# Tuning a nanobody against CutA1, one mutant at a time

The target was CutA1, a divalent ion tolerance protein from Pseudomonadota, and the binder was a 118-residue nanobody.

Target sequence: MKIYFIYSTFKNIKSAKLLASKLVKNKLAACANIIPTIYSTYIWKNKTYTDKECSMIIKTTKSRVKKAINFIKANHSYECPAITAFPISDTHKAFQKWVKDQTK

Starting nanobody: QVQLVQSGGGLVQAGGSLRLSCAASVRVLSKGGMGWYRQAPGKQRELVADITKGGMAIYADSGKGRFTISRDNAKNTVYLQMNRLKPEDTAVYYCHAARYFGPHHGAWGQGTQVTVSS

Modelled complex:
């Protein structure tokens, strides 16, 4: 059984930390890694922007991934946040078991 | 386009209270978050408080325990209750609607002056 990662971006580290704590406490994720600084480049109305953000990698299971996405969406500051999930092809077996155990 | 209208600032003595309001034109609080920033003379704009669609609130250390952010989804309005005000809280306060990822920039209110006299 594969584990899932969810990737999302946030405008500040305080909100990311609080959300990460709630995800773990509600057993929607086994853990979450916060990357405190990323630069996001995009085009809006024909102008290029680069914004400073933070990002989060959330480690969970197939059975929890939809609930985790909905929880992140509900508690996100962005109107249209990036929240993307993907299955992990290979995982260290002890870690896979731990992720399953933490999301029961 | 989102427009943000602020009210509730003014002059108050230290130890007093003020409540700031920020009303959005439509649909901001149902889709994202809003918050408050402040800028004192000669300083950079800093976060004061932020609240998400789901009601998750965060606070800067400077106002933690004294300030409370809240939301009224029906009115598309966010409030900042500021208690036990100090002269160091003197600043222009700006509300900010959530940044739309990628193609959107956030919207700022016009600013409201809060002055706390000793």

The target's site included a helical face (K14, S15, L18, L19, K22), a helix end running into a loop (K73 to P81), the loop residues K11 and N12, and strands bearing Y42, W44, Y49 and D51. Numbering is sequential along each chain, with no antibody scheme applied.

All structures and binding effects here were computed, and none was measured. Each mutant was compared with the parent sequence, meaning the best design up to that point. Replacements were always in the nanobody.

## 1. G33Q + H104I

This pair underperformed in silico. G33 in CDR1 had made a backbone hydrogen bond to target S77, while H104 in CDR3 only grazed target Y42. The mutant had no reliable binding pose. Glutamine may have crowded the backbone pairing, but the two effects could not be separated.

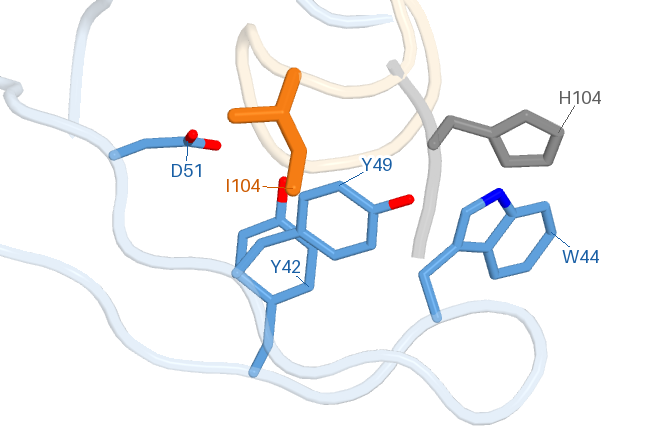
H104I near target Y42, W44, Y49 and D51, with the old side chain gray, the new one orange and target residues blue. Throughout, dashed lines are the polar contacts of just the one model drawn; the discussion ignores those that don't recur across predictions.

## 2. Y100G

Predicted affinity fell with Y100G. This CDR3 tyrosine had only brushed target E79 and C80, so its contacts hardly explained why the pose became uncertain. Glycine adds flexibility and may have loosened the loop.

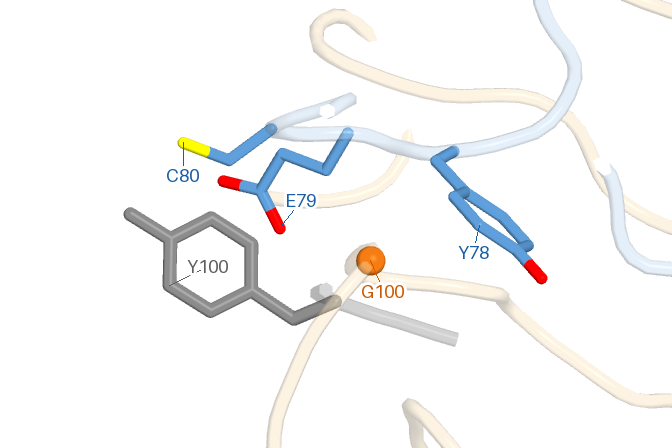
Y100G beside target Y78, E79 and C80.

## 3. K53I + R99W

These replacements were predicted to destabilize the complex. K53 in CDR2 had rested against target A74, and R99 in CDR3 lay at the edge of target E79. No dependable pose emerged. Trading positive charges for hydrophobic groups near that glutamate may have been unfavorable.

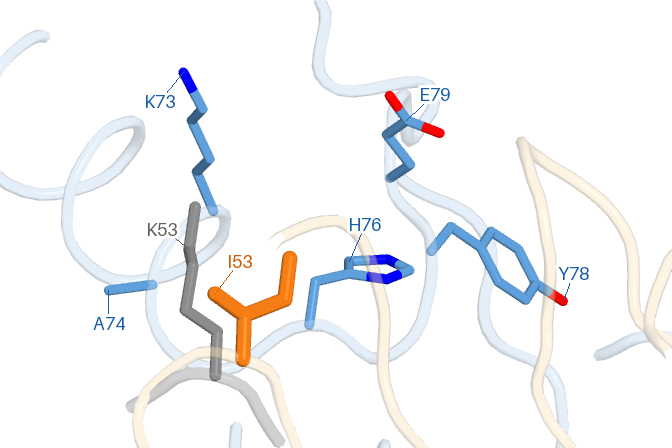
K53I with target K73, A74, H76, Y78 and E79.

## 4. G54E + P103E

The double glutamate mutant underperformed in silico and could not be placed with confidence. G54 in CDR2 had shared a backbone hydrogen bond with target A74, whereas P103 in CDR3 had no consistent partner. Crowding at 54 or loss of proline's rigidity could have been responsible.

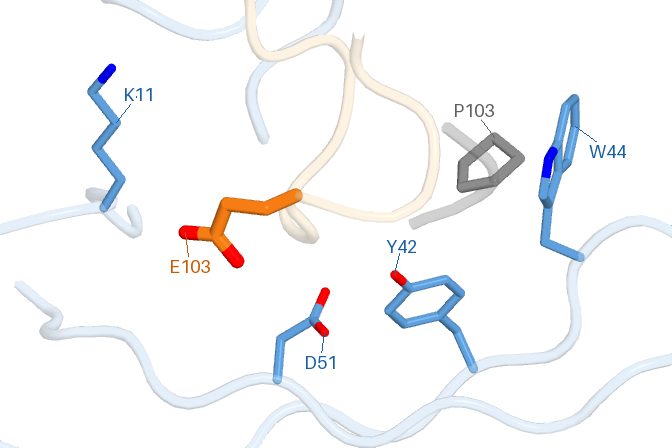
P103E, laid onto the parent's pose, with target K11, Y42, W44 and D51.

## 5. I58V + H104S

This mutant outperformed its parent in silico and became the new parent sequence. In CDR2, V58 kept isoleucine's packing against target K14, S15 and L18. S104 exchanged histidine's glancing contact for packing on target Y49 and a hydrogen bond to target D51, a natural partner for a hydroxyl.

Elsewhere, binder D50 gained a hydrogen bond to target N12, and binder P103 settled against target Y78. Neither replacement was tested alone, so the credit was shared.

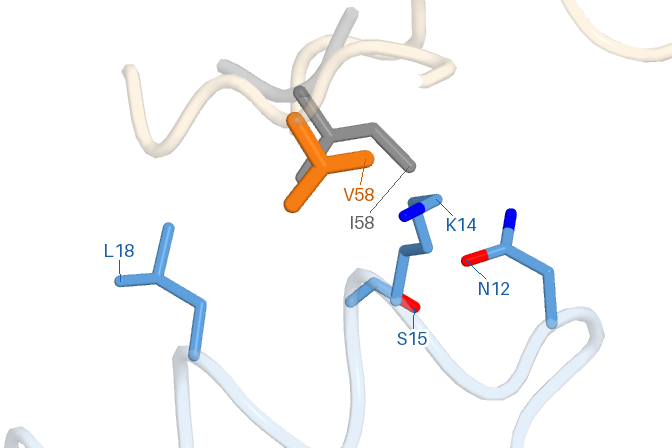
I58V with target N12, K14, S15 and L18.

## 6. G32W + Y59W

The tryptophan pair was predicted to be very harmful. G32 in CDR1 had skimmed target H76 through E79, and Y59 in CDR2 had just reached target K14. No credible pose remained. A light contact need not mean spare room, and an indole at 32 may not have fitted.

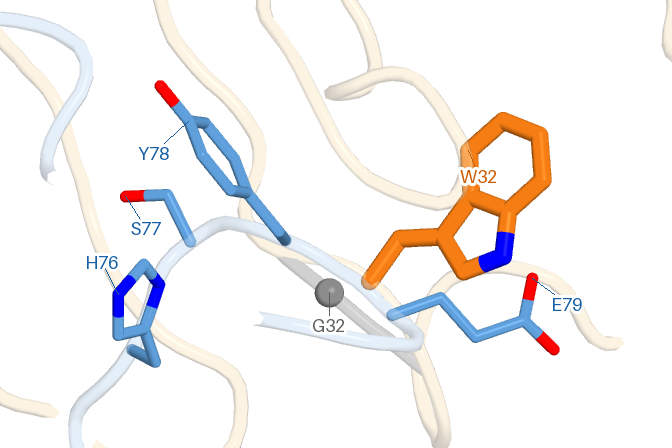
G32W beside target H76, S77, Y78 and E79.

## 7. G33N + G54F

Predicted affinity fell sharply, and the pose was unresolved. Both glycines had formed backbone hydrogen bonds, G33 with target S77 and G54 with target A74. Such bonds require the chains to approach closely, which larger side chains probably hindered.

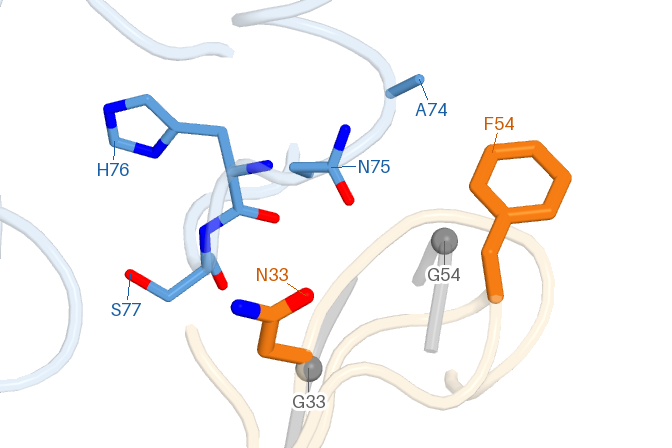
G33N + G54F with target A74, N75, H76 and S77.

## 8. D50K

On its own, D50K was predicted to destabilize the complex severely. The CDR2 aspartate had formed a salt bridge with target K11 and a hydrogen bond with target N12. The mutant had no trustworthy pose, most likely because an attraction to K11 had become a repulsion.

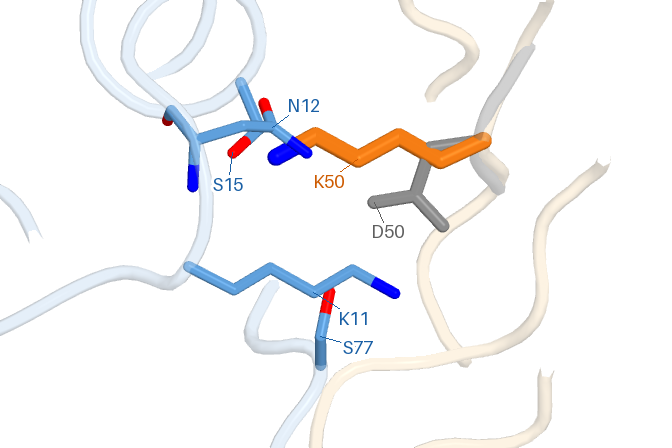
D50K, laid onto the parent's pose, with target K11, N12, S15 and S77.

## 9. K53I + V58F

This combination underperformed badly in silico, with no convincing pose. K53 had only lightly touched target K73, A74 and H76, while V58 sat against target K14, S15 and L18. Phenylalanine may have been too large for that helical face, although K53I had now appeared in two losing mutants.

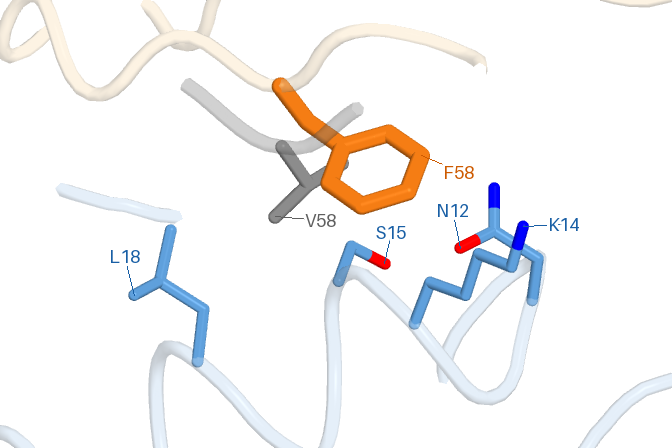
V58F with target N12, K14, S15 and L18.

## 10. G54L

Leucine at 54 was predicted to be harmful. It packed on target A74, but glycine's backbone hydrogen bond to that residue disappeared, and binder M56 lost its packing on target S15 and L19. The added bulk seemed to have shifted CDR2 against the helices.

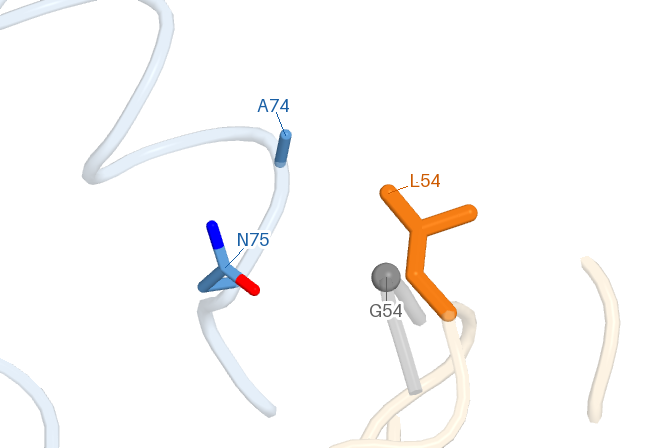
G54L beside target A74 and N75.

## 11. G32D + R99Q

With these replacements, predicted affinity fell and the pose became unreliable. In this parent, R99 formed a salt bridge with target E79, which neutral glutamine could not reproduce. Aspartate at 32 would also have brought negative charge near E79, so both changes plausibly worsened the electrostatics.

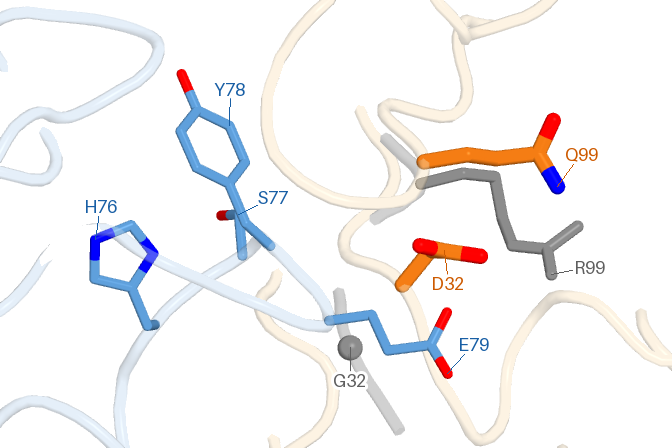
G32D + R99Q with target H76, S77, Y78 and E79.

## 12. H105L

H105L was predicted to stabilize the complex and was carried forward. The CDR3 histidine had hydrogen-bonded to target Y42 and packed on Y42, W44 and Y49. Leucine gave up the bond but kept the packing, suggesting that this aromatic patch preferred a nonpolar partner. Binder Y100 also gained a backbone hydrogen bond to target E79, and binder P103 reached target K11.

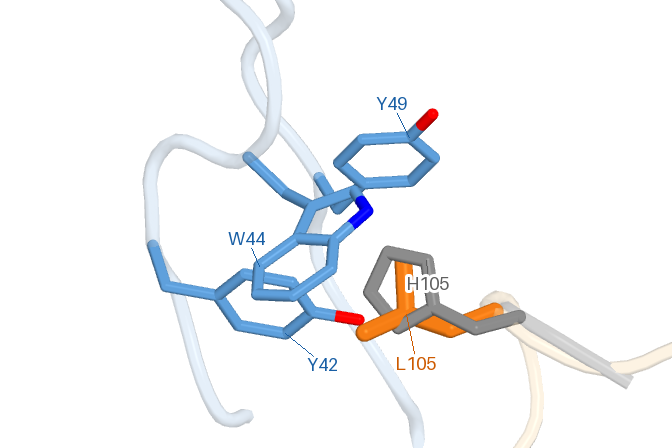
H105L with target Y42, W44 and Y49.

## 13. G33D + V58I

This mutant underperformed its parent by a wide margin in silico. D33 kept the backbone bond to target S77 and added packing and another hydrogen bond there, plus a salt bridge with target K11. I58 touched the same residues as valine had.

Meanwhile, binder D50 lost a hydrogen bond to target S77, binder T52 left target H76, and binder M56 left target S15. These contacts did not explain so large a drop. Confining a charge near D50 may have been costly.

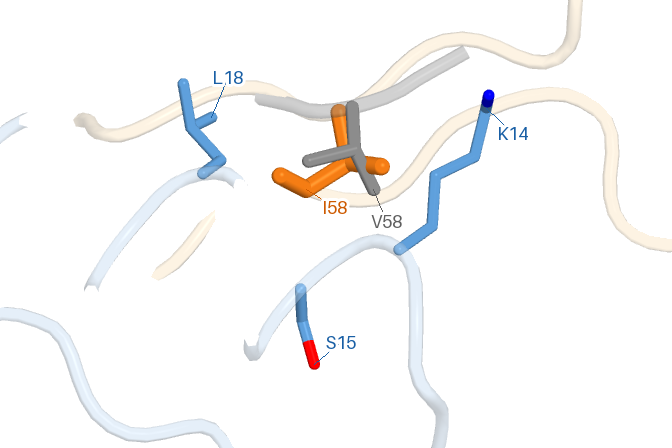
V58I with target K14, S15 and L18.

## 14. G33A + T52I

The pair was predicted to be harmful. A33 preserved the backbone bond to target S77 and added packing there. In CDR2, threonine had packed on target N75 and H76, but I52 reached only N75. Binder G54 lost its bond to target A74, binder D50 its bond to target S77, and binder M56 its contact with target S15. Isoleucine may have pushed the loop outward.

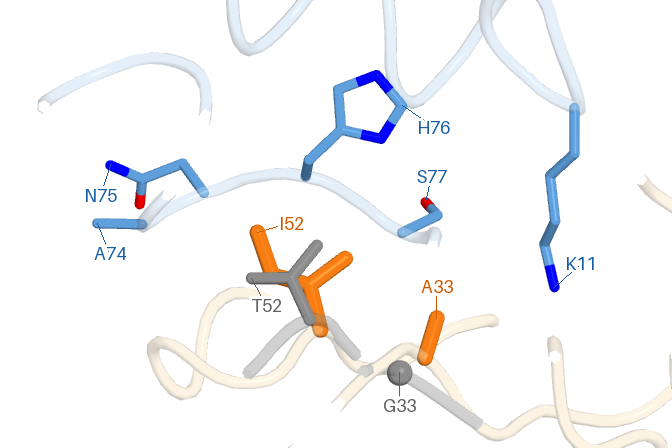
G33A + T52I with target K11, A74, N75, H76 and S77.

## 15. G33A + A98D

Predicted affinity rose, and this mutant became the parent sequence. A33 again bonded to and packed on target S77. In CDR3, A98 had touched target Y78, whereas D98 packed on target K11 and S77 and formed a salt bridge with K11.

The binder-to-target contacts D50–S77, T52–H76 and M56–S15 were lost, just as in mutant 13, so those losses were not decisive. Comparison with mutant 14 suggested that the partner of G33A mattered, though A98D was never tested alone.

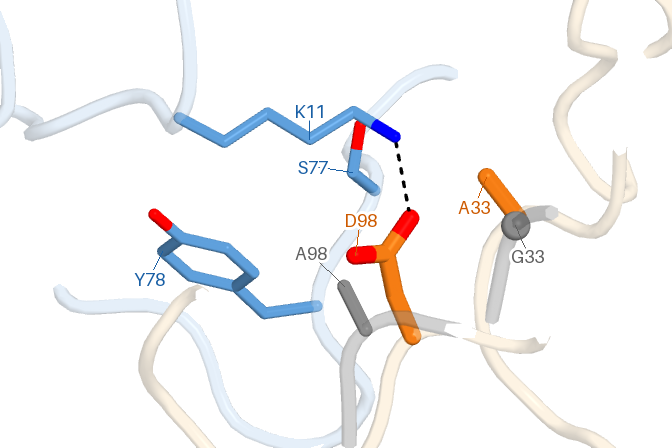
G33A + A98D with target K11, S77 and Y78.

## 16. T52V + G102A

These replacements were predicted to be harmless but no real help, and were not kept. V52 gave up threonine's hydrogen bond to target N75 while packing on N75 and H76. In CDR3, G102 had grazed target D51 and Y78, and A102 leaned on target Y42. Binder P103 gained packing on target K11, and binder S104 a backbone bond to target D51. The gains and the loss may have cancelled.

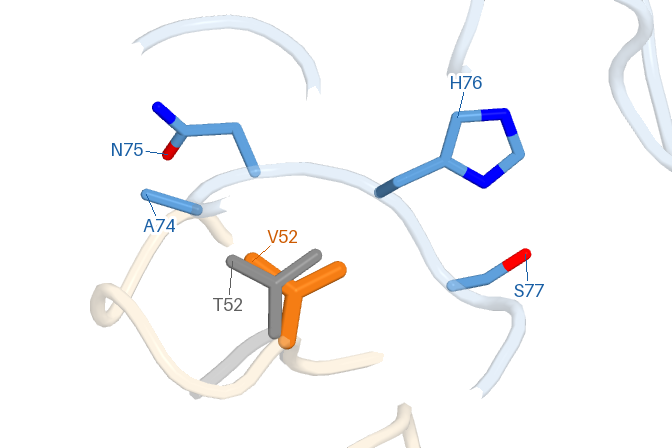
T52V with target A74, N75, H76 and S77.

## 17. T52V + G54A

Predicted affinity stayed about level, and the parent was retained. V52 again traded its hydrogen bond for contact with target H76. A54 packed on target A74 in place of the backbone bond, and binder M56 slipped off target L19. That backbone bond therefore appeared dispensable here, pointing to size as the likelier problem with leucine at 54.

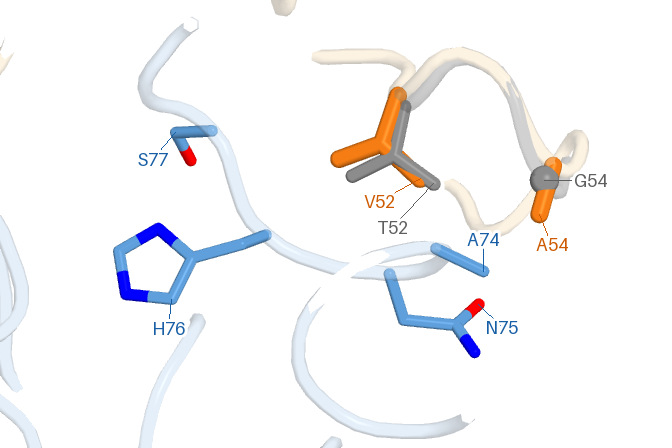
T52V + G54A with target A74, N75, H76 and S77.

## The resulting design

Mutant 15 was the best overall, carrying G33A + I58V + A98D + H104S + H105L. It far outperformed the starting nanobody in silico, although its predicted interface was only moderately confident.

Final sequence: QVQLVQSGGGLVQAGGSLRLSCAASVRVLSKGAMGWYRQAPGKQRELVADITKGGMAVYADSGKGRFTISRDNAKNTVYLQMNRLKPEDTAVYYCHADRYFGPSLGAWGQGTQVTVSS

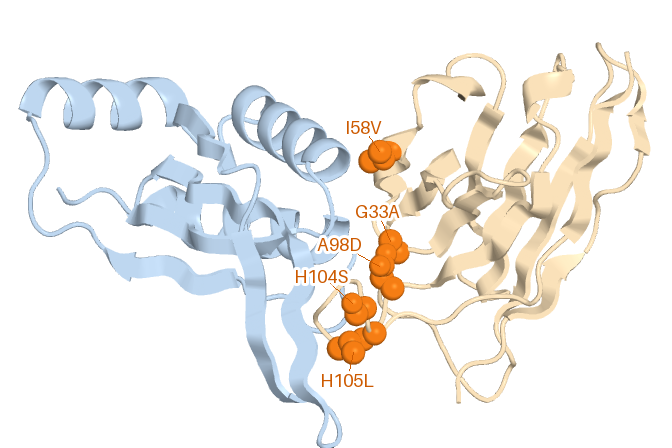
The final complex, with the target pale blue, the binder pale orange and side chains that differ from the start as orange spheres.

## What this target wants from a binder

The predictions favored complementary charges: binder D50 and D98 at target K11, binder D61 at target K14, and binder R99 at target E79. The evidence was clearest for D50, while D61 was never varied.

On the target's aromatic patch of Y42, W44 and Y49, they favored nonpolar packing from binder L105, with F101 alongside and the small, polar S104 reaching target D51. Binder Y100 touched target W44 and paired its backbone with target E79 and C80. Binder M56 and V58 covered the helical face.

Along target A74 to S77, the predictions favored small binder residues: glycine at 32, glycine or alanine at 33 and 54, and threonine or valine at 52. They disfavored lysine at 50, glycine at 100 and leucine at 54. Mutants with bulky or charged residues at the other small positions, isoleucine at 53 or phenylalanine at 58 also fared poorly, though only paired replacements tested those.